Side-chain swaps in a minibinder for YaaA

The target is the S4 domain-containing protein YaaA, from the Terrabacteria group.

Target sequence: MKEIKINTEFITLGQFLKYINLIGSGAQAKEFLIENMVTVNAERESRRGRKLYPGYQVKIQDQEYLIGSDL

Starting binder sequence: DELARRLVRRMLRIYARYFPDLDREILAAVRREARRLARRDVSSYADMRRLAKELYSAIIREAADRLDPKLWYVLYRAYQEVQRMIREMQ

Predicted structure:
Amino acid sequence: MKEIKINTEFITLGQFLKYINLIGSGAQAKEFLIENMVTVNAERESRRGRKLYPGYQVKIQDQEYLIGSDL
Amino acid sequence: DELARRLVRRMLRIYARYFPDLDREILAAVRREARRLARRDVSSYADMRRLAKELYSAIIREAADRLDPKLWYVLYRAYQEVQRMIREMQ
């Protein structure tokens, strides 16, 4: 499980997708989430505005991520 | 195997220290998964990290909707301690 550290209280799922280079812009997030299996804490998520906090587990396709913190 | 059982026991002690009042049903379900993981063959650092990830995922499956943001941060800190313990077991 790859840890992705954030330096804010949270980031949104759309911001996360852009940060890890799966999309080029926030505008692409909605289509990506419709077309790809994404879970947040084991629940399917399709909202680009979903807040992700440290400790959250995000699974995209077959890759798992841990939201970590620099704070 | 014996390394897997030892690892799982140590991980559960760490989580118990961070969450002393966890719901009995959640704790029972997490312990059931832990017993399954304890039967694995563990021979490498990668195997130990995989077990740690799988137990963390099990805790999330059983307890995620009962954690507020502060408790999520506590869970993250517990996992960091688990990762540190695994590095020291190597």

All structures and binding effects described here are computed predictions, and none has been measured.

1. The first variant swaps alanine 64 to aspartate in the binder's third helix, where the alanine just grazes the target's Asn41. Predicted affinity decreases sharply, so the starting design remains the baseline. Asp64 finds no steady partner on the target. A likely problem is that a charged group at the rim of the interface gives up some contact with water and gets nothing in return.

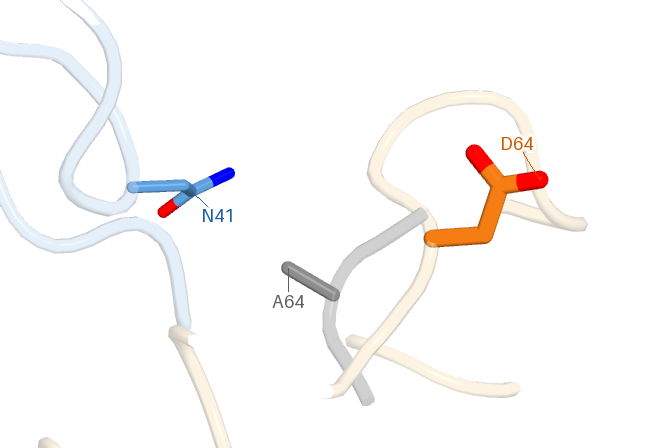
Alanine 64 to aspartate near the target's Asn41, with the old side chain in gray, the new one in orange and the target in blue. The close-ups each come from a single predicted structure, whose polar contacts are dashed; the text follows the consensus of the predictions, so the two can differ.

2. Two swaps come together: isoleucine 60 to threonine in helix 3 and tyrosine 76 to phenylalanine in helix 4. Ile60 rests on the target's Asn41 and Gln57. Tyr76 lies across the target's Pro54, Gly55, Leu66 and Gly68, and hydrogen bonds to Glu3 and the backbone of Ser69. The pair decreases predicted affinity and is dropped. Thr60 hydrogen bonds to the target's Gln57, and the binder's Arg61 settles against the target's Ala42, but Phe76 loses both hydrogen bonds and the Leu66 contact. The missing hydroxyl is a plausible cause, though reduced packing at position 60 could matter too.

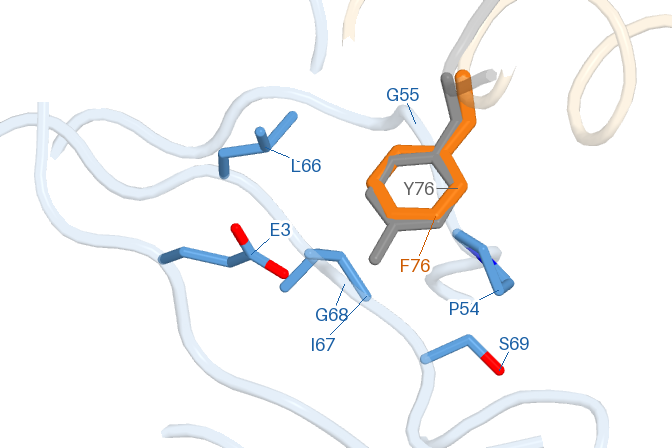
Tyrosine 76 to phenylalanine among target residues including Glu3, Pro54, Leu66 and Ser69.

3. Next is serine 57 to glutamate, replacing a small helix 3 residue that hydrogen bonds to the target's Gln57. There is a large decrease in predicted affinity, and the baseline stays. The variant cannot be placed on the target with confidence, so its contacts are unknown. Glutamate may be too long for this spot, and it may bring a negative charge close to the target's Glu64.

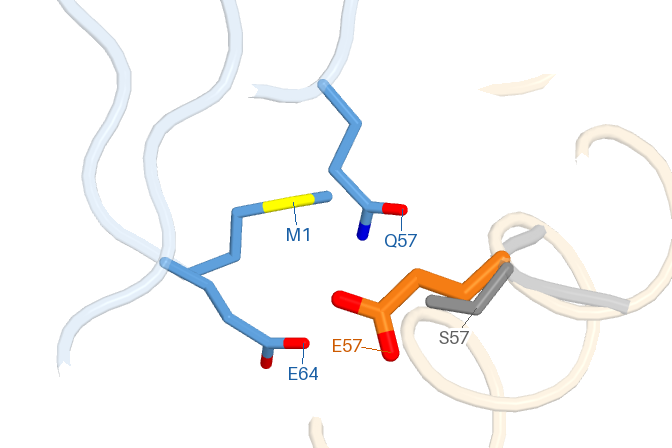
Serine 57 to glutamate, laid onto the earlier design's pose, with the target's Met1, Gln57 and Glu64.

4. This variant combines tyrosine 56 to histidine with arginine 61 to tyrosine, both in helix 3. The binder's Tyr56 touches the target's Met1 and Leu66 and hydrogen bonds to the Gly55 backbone, while Arg61 only brushes the target's Ala42. Predicted affinity decreases greatly, and neither swap is kept. No reliable pose emerges. Histidine is shorter and more polar than tyrosine and may fail to reach the same partners, but a bulky ring at position 61 could also be responsible.

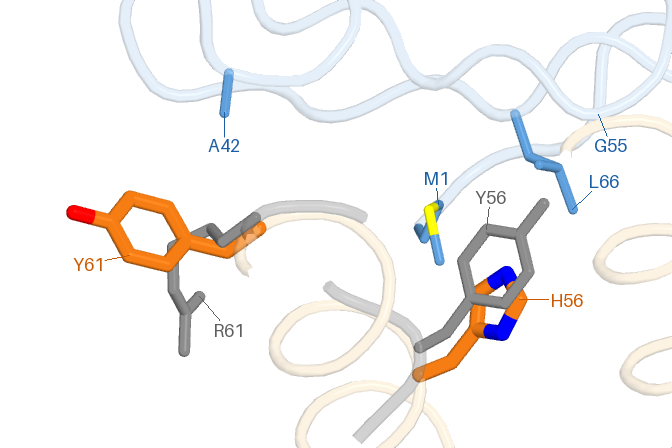
Tyrosine 56 to histidine and arginine 61 to tyrosine, with the target's Met1, Ala42, Gly55 and Leu66.

5. Arginine 10 to alanine, in helix 1, is paired with isoleucine 60 to valine. Arg10 has no lasting contact with the target, whereas Ile60 sits on its Asn41 and Gln57. Predicted affinity increases, and both swaps enter the baseline. Val60 keeps the same two partners, Ala10 stays clear of the target, and the binder's Arg61 now leans on the target's Ala42. Valine is one carbon smaller yet still nonpolar, which may let helix 3 sit more snugly. The gain cannot be assigned to either swap alone, and the Arg61 contact also appears in variant 2, so it is no guarantee of one.

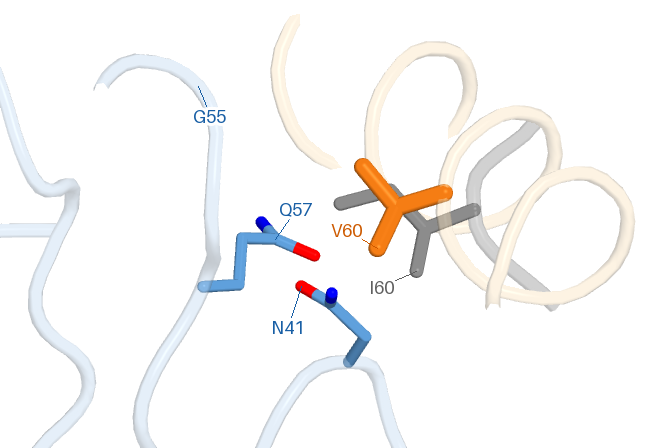
Isoleucine 60 to valine beside the target's Asn41, Gly55 and Gln57.

6. Tyrosine 79 to serine changes a helix 4 residue that lies against the target's Met1 and Leu66. The result is a steep decrease in predicted affinity, and the tyrosine stays. Ser79 makes no stable contact with the target. Because this swap comes alone, it is good evidence that the ring matters, probably because it covers two hydrophobic side chains that serine cannot reach.

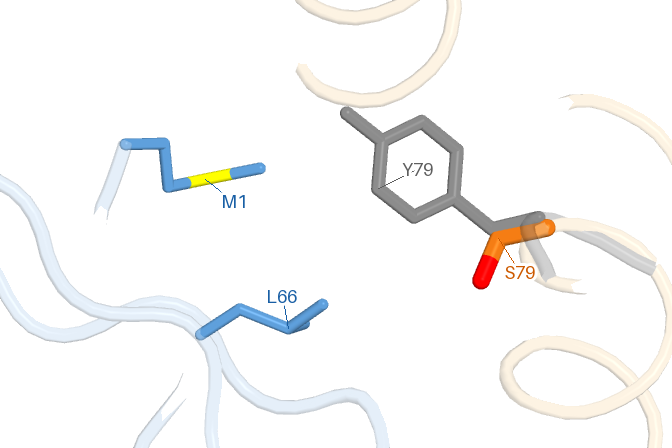
Tyrosine 79 to serine, with the target's Met1 and Leu66.

7. Three swaps arrive at once: tyrosine 56 to glutamate, alanine 64 to aspartate and tyrosine 76 to tryptophan. In the baseline, the binder's Tyr56 hydrogen bonds to the target's Gly55 backbone and touches Gln57 and Leu66, and Ala64 skims the target's Asn41 and Glu43. Tyr76 has its broad footprint and two hydrogen bonds. Predicted affinity decreases sharply, leaving the baseline as it is. With no trustworthy pose, the cause is hard to locate. Asp64 is already costly alone, and a charge replacing the ring at position 56 may add to that, so little can be concluded about the tryptophan.

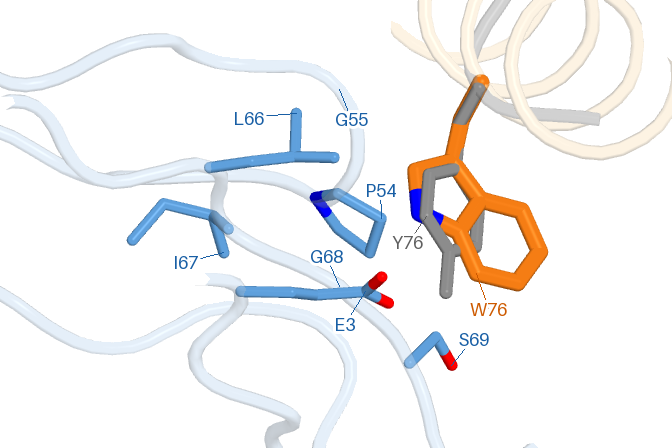
Tyrosine 76 to tryptophan, laid onto the earlier design's pose, with target residues including Glu3, Pro54, Leu66 and Ser69.

8. Another trio follows: tyrosine 56 to methionine, alanine 64 to glutamate and tyrosine 79 to asparagine. Both tyrosines touch the target's Leu66, with Tyr79 also covering Met1, and Ala64 lies near the target's Glu43. Together the swaps greatly decrease predicted affinity, and all are discarded. The binder's placement is again uncertain. Removing two rings from one hydrophobic patch is a reasonable explanation, as is putting an acid near Glu43, but their effects cannot be separated.

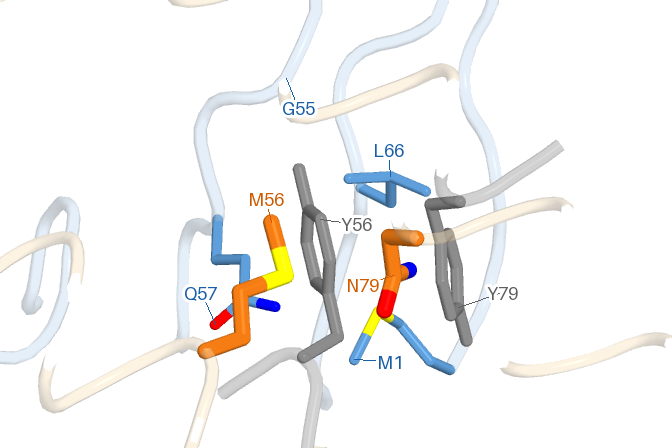
Tyrosine 56 to methionine and tyrosine 79 to asparagine, with the target's Met1, Gly55, Gln57 and Leu66.

9. Here the swaps are aspartate 1 to serine at the binder's tip, plus tryptophan 72 to phenylalanine and glutamine 83 to glutamate in helix 4. Only Trp72 is in steady contact with the target, at Asn41, Gly55 and Tyr56. An increase in predicted affinity makes this the new baseline. Phe72 keeps the target's Gly55 and Tyr56, while the binder's Ala64 now rests on Asn41. Ser1 and Glu83 make no lasting contacts. The smaller ring may fit more easily, although indirect effects from the other two swaps remain possible.

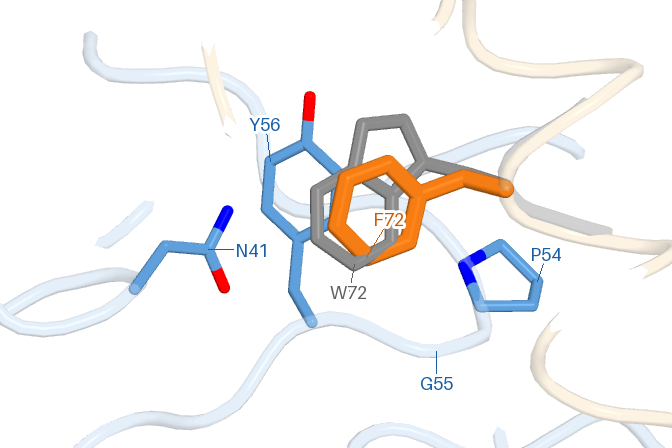
Tryptophan 72 to phenylalanine, with the target's Asn41, Pro54, Gly55 and Tyr56.

10. Tyrosine 73 to methionine and tyrosine 79 to proline both fall in helix 4. Tyr73 sits against the target's Pro54, and Tyr79 against its Met1 and Leu66. Predicted affinity decreases by a wide margin, so both tyrosines remain. The variant has no dependable pose. Proline removes a ring already seen to matter and, lacking a backbone amide hydrogen, probably disturbs the helix. Whether methionine alone would be tolerated at position 73 is unresolved.

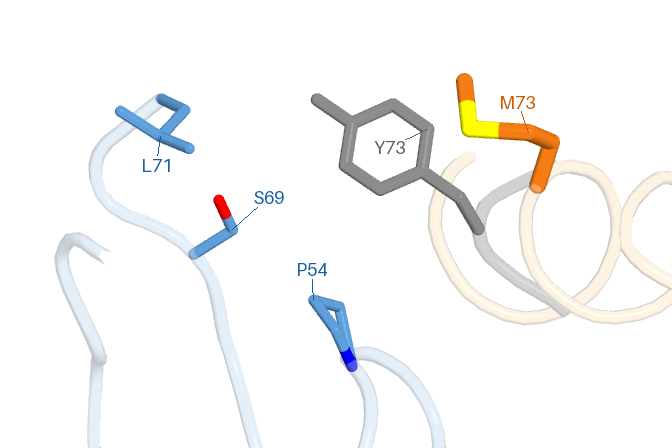
Tyrosine 73 to methionine, laid onto the earlier design's pose, with the target's Pro54, Ser69 and Leu71.

11. Methionine 85 to valine alters a residue late in helix 4 that has no regular partner on the target. Predicted affinity is essentially unchanged, and the baseline keeps methionine. Val85 does not engage the target either, which probably explains the indifference.

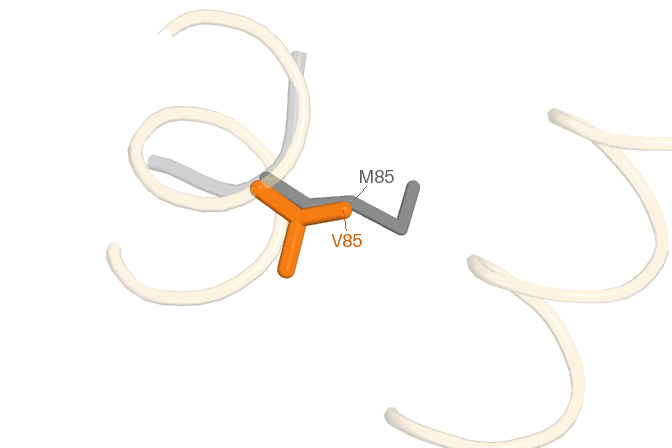
Methionine 85 to valine, with no target residue close enough to be drawn.

12. Serine 57 to glutamine is combined with tyrosine 79 to serine. Ser57 hydrogen bonds to the target's Gln57, and Tyr79 covers the target's Met1 and Leu66. The decrease in predicted affinity is large, and the variant is set aside. The new glutamine hydrogen bonds to the target's Glu64 instead, while Ser79 again has no steady contact. Given variant 6, losing the ring could account for the result, and the new hydrogen bond evidently does not make up for it.

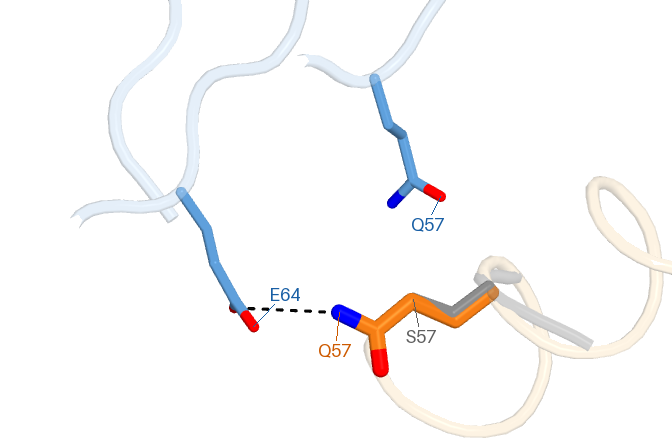
Serine 57 to glutamine, with the target's Gln57 and Glu64.

13. This variant carries lysine 53 to threonine, in helix 3, and phenylalanine 72 to methionine. Lys53 touches the target's Met1 and forms a salt bridge with its Glu64, and Phe72 lies on the target's Gly55 and Tyr56. Predicted affinity holds about level, and the baseline is retained. Thr53 keeps Met1 without the salt bridge, Met72 keeps both partners, and the binder's Tyr56 regains contact with Met1. Neither the salt bridge nor a ring at position 72 seems essential, though the swaps could be offsetting each other.

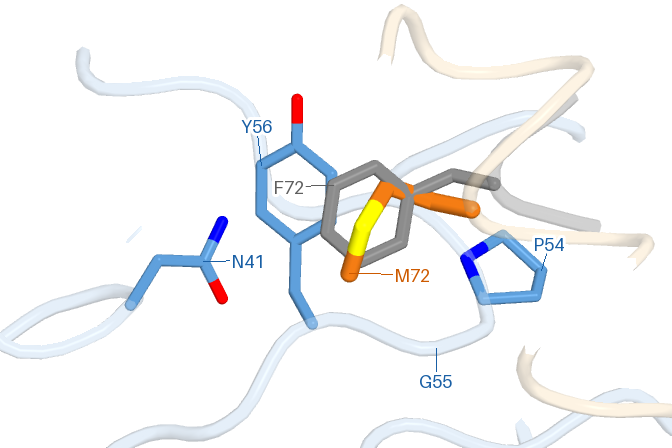
Phenylalanine 72 to methionine, with the target's Asn41, Pro54, Gly55 and Tyr56.

14. Valine 60 to glutamine and alanine 64 to glutamine change two residues a helical turn apart, both resting on the target's Asn41. Predicted affinity decreases, and neither is carried forward. The binder's Gln60 touches and hydrogen bonds to the target's Asn41 and Gln57, but Gln64 only grazes Asn41 and Glu43, and Arg61 loses the target's Ala42. Longer side chains may hold helix 3 away from the surface. New hydrogen bonds can also bring little benefit when they merely replace bonds to water.

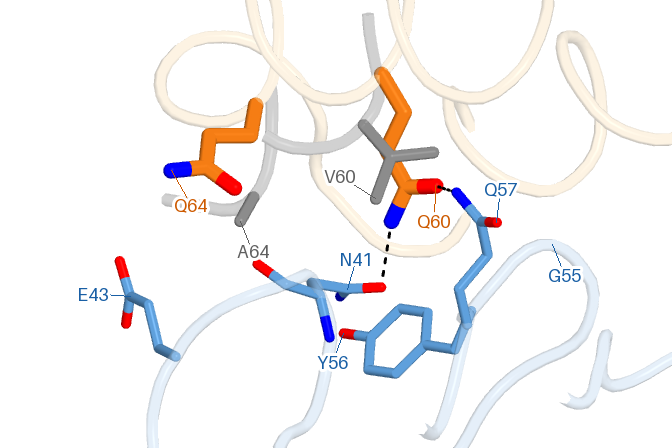
Valine 60 to glutamine and alanine 64 to glutamine, with target residues including Asn41, Glu43 and Gln57.

15. Tyrosine 76 to asparagine comes alone. The tyrosine spans the target's Pro54, Gly55, Leu66 and Gly68, and both touches and hydrogen bonds to Glu3 and Ser69. This swap decreases predicted affinity sharply and is not kept. No convincing placement is found. Asparagine can form hydrogen bonds, but it probably has neither the reach nor the flat surface to stand in for the ring.

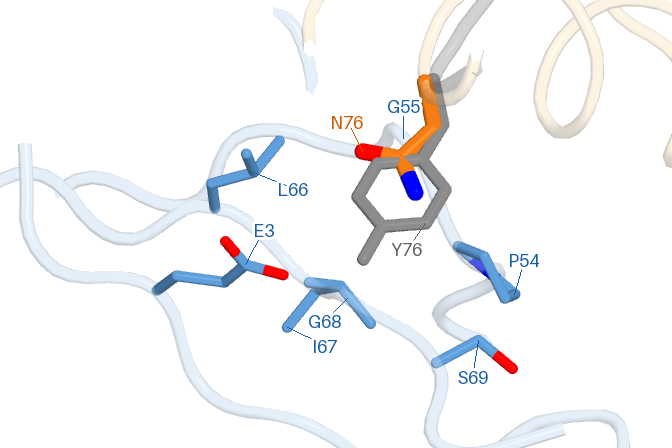
Tyrosine 76 to asparagine, laid onto the earlier design's pose, with target residues including Glu3, Gly55, Gly68 and Ser69.

16. Lysine 53 to serine replaces the residue that touches the target's Met1 and pairs with its Glu64. Predicted affinity increases, and Ser53 joins the baseline. Serine keeps the Met1 contact and gives up the salt bridge. Elsewhere, the binder's Tyr56 gains Met1, and Phe72 picks up the target's Asn41 as Ala64 lets go of it. An exposed salt bridge is often worth little, and a shorter side chain may leave room for better packing around Met1. Threonine brings the same Tyr56 contact in variant 13 without a net gain, so either its companion swap masks a benefit or that contact is only part of the story.

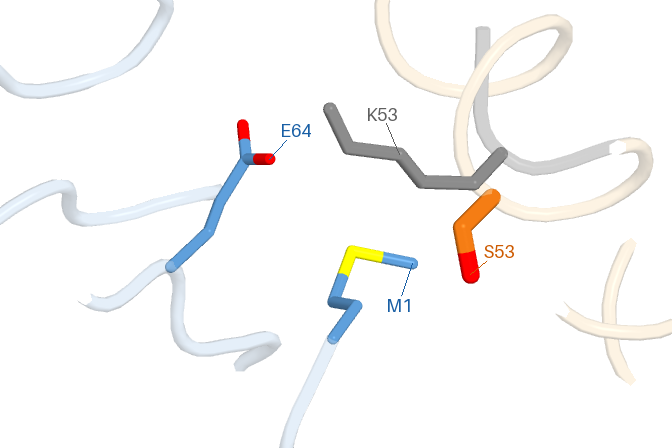
Lysine 53 to serine, with the target's Met1 and Glu64.

17. Tyrosine 76 to tryptophan now appears by itself, replacing the ring that hydrogen bonds to the target's Glu3 and Ser69 backbone. There is no appreciable change in predicted affinity, and tyrosine stays. Trp76 hydrogen bonds to Glu3 and covers the target's Gly55, Leu66, Gly68 and Ser69, though the Pro54 contact and the backbone hydrogen bond are gone. A large ring with a hydrogen bond donor seems to be enough, which suggests that the other two swaps drive the loss in variant 7.

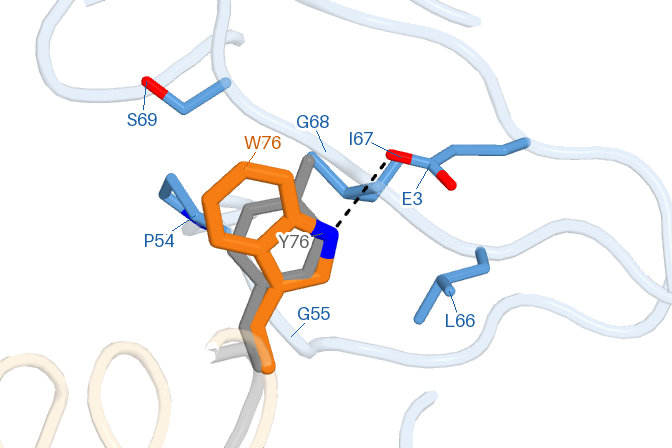
Tyrosine 76 to tryptophan among target residues including Glu3, Gly55, Leu66 and Ser69.

The best design overall is variant 16, whose predicted affinity is far higher than that of the starting binder. It carries aspartate 1 to serine, arginine 10 to alanine, lysine 53 to serine, isoleucine 60 to valine, tryptophan 72 to phenylalanine and glutamine 83 to glutamate.

Final binder sequence: SELARRLVRAMLRIYARYFPDLDREILAAVRREARRLARRDVSSYADMRRLASELYSAIVREAADRLDPKLFYVLYRAYQEVERMIREMQ

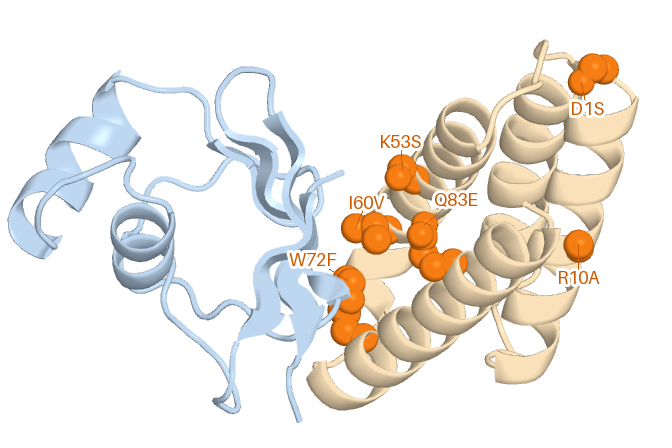
The final complex, with the target in pale blue, the binder in pale orange and the side chains that differ from the start as orange spheres.

Against YaaA, the predictions favor an interface built on aromatic residues from helices 3 and 4. The clearest cases are binder position 76, where tyrosine or tryptophan covers the target's Gly55 and Gly68 and donates a hydrogen bond to Glu3, and position 79, where tyrosine covers the target's Met1 and Leu66. The binder's Tyr56, on that same hydrophobic patch, and Tyr73, on the target's Pro54, also look worth keeping, though they are only ever changed alongside other residues.

Around those rings, the predictions favor compact side chains on the binder: serine at 53 and 57, valine at 60 and alanine at 64, with phenylalanine at 72. The support for Val60 and Phe72 comes from combined swaps. The predictions disfavor acidic residues at 57 and 64, near the target's Glu64 and Glu43 respectively, as well as glutamines at both 60 and 64, small polar residues at 76 or 79, and probably proline within helix 4. In these models, preserving the rings and their close fit appears to count for more than an extra hydrogen bond or salt bridge.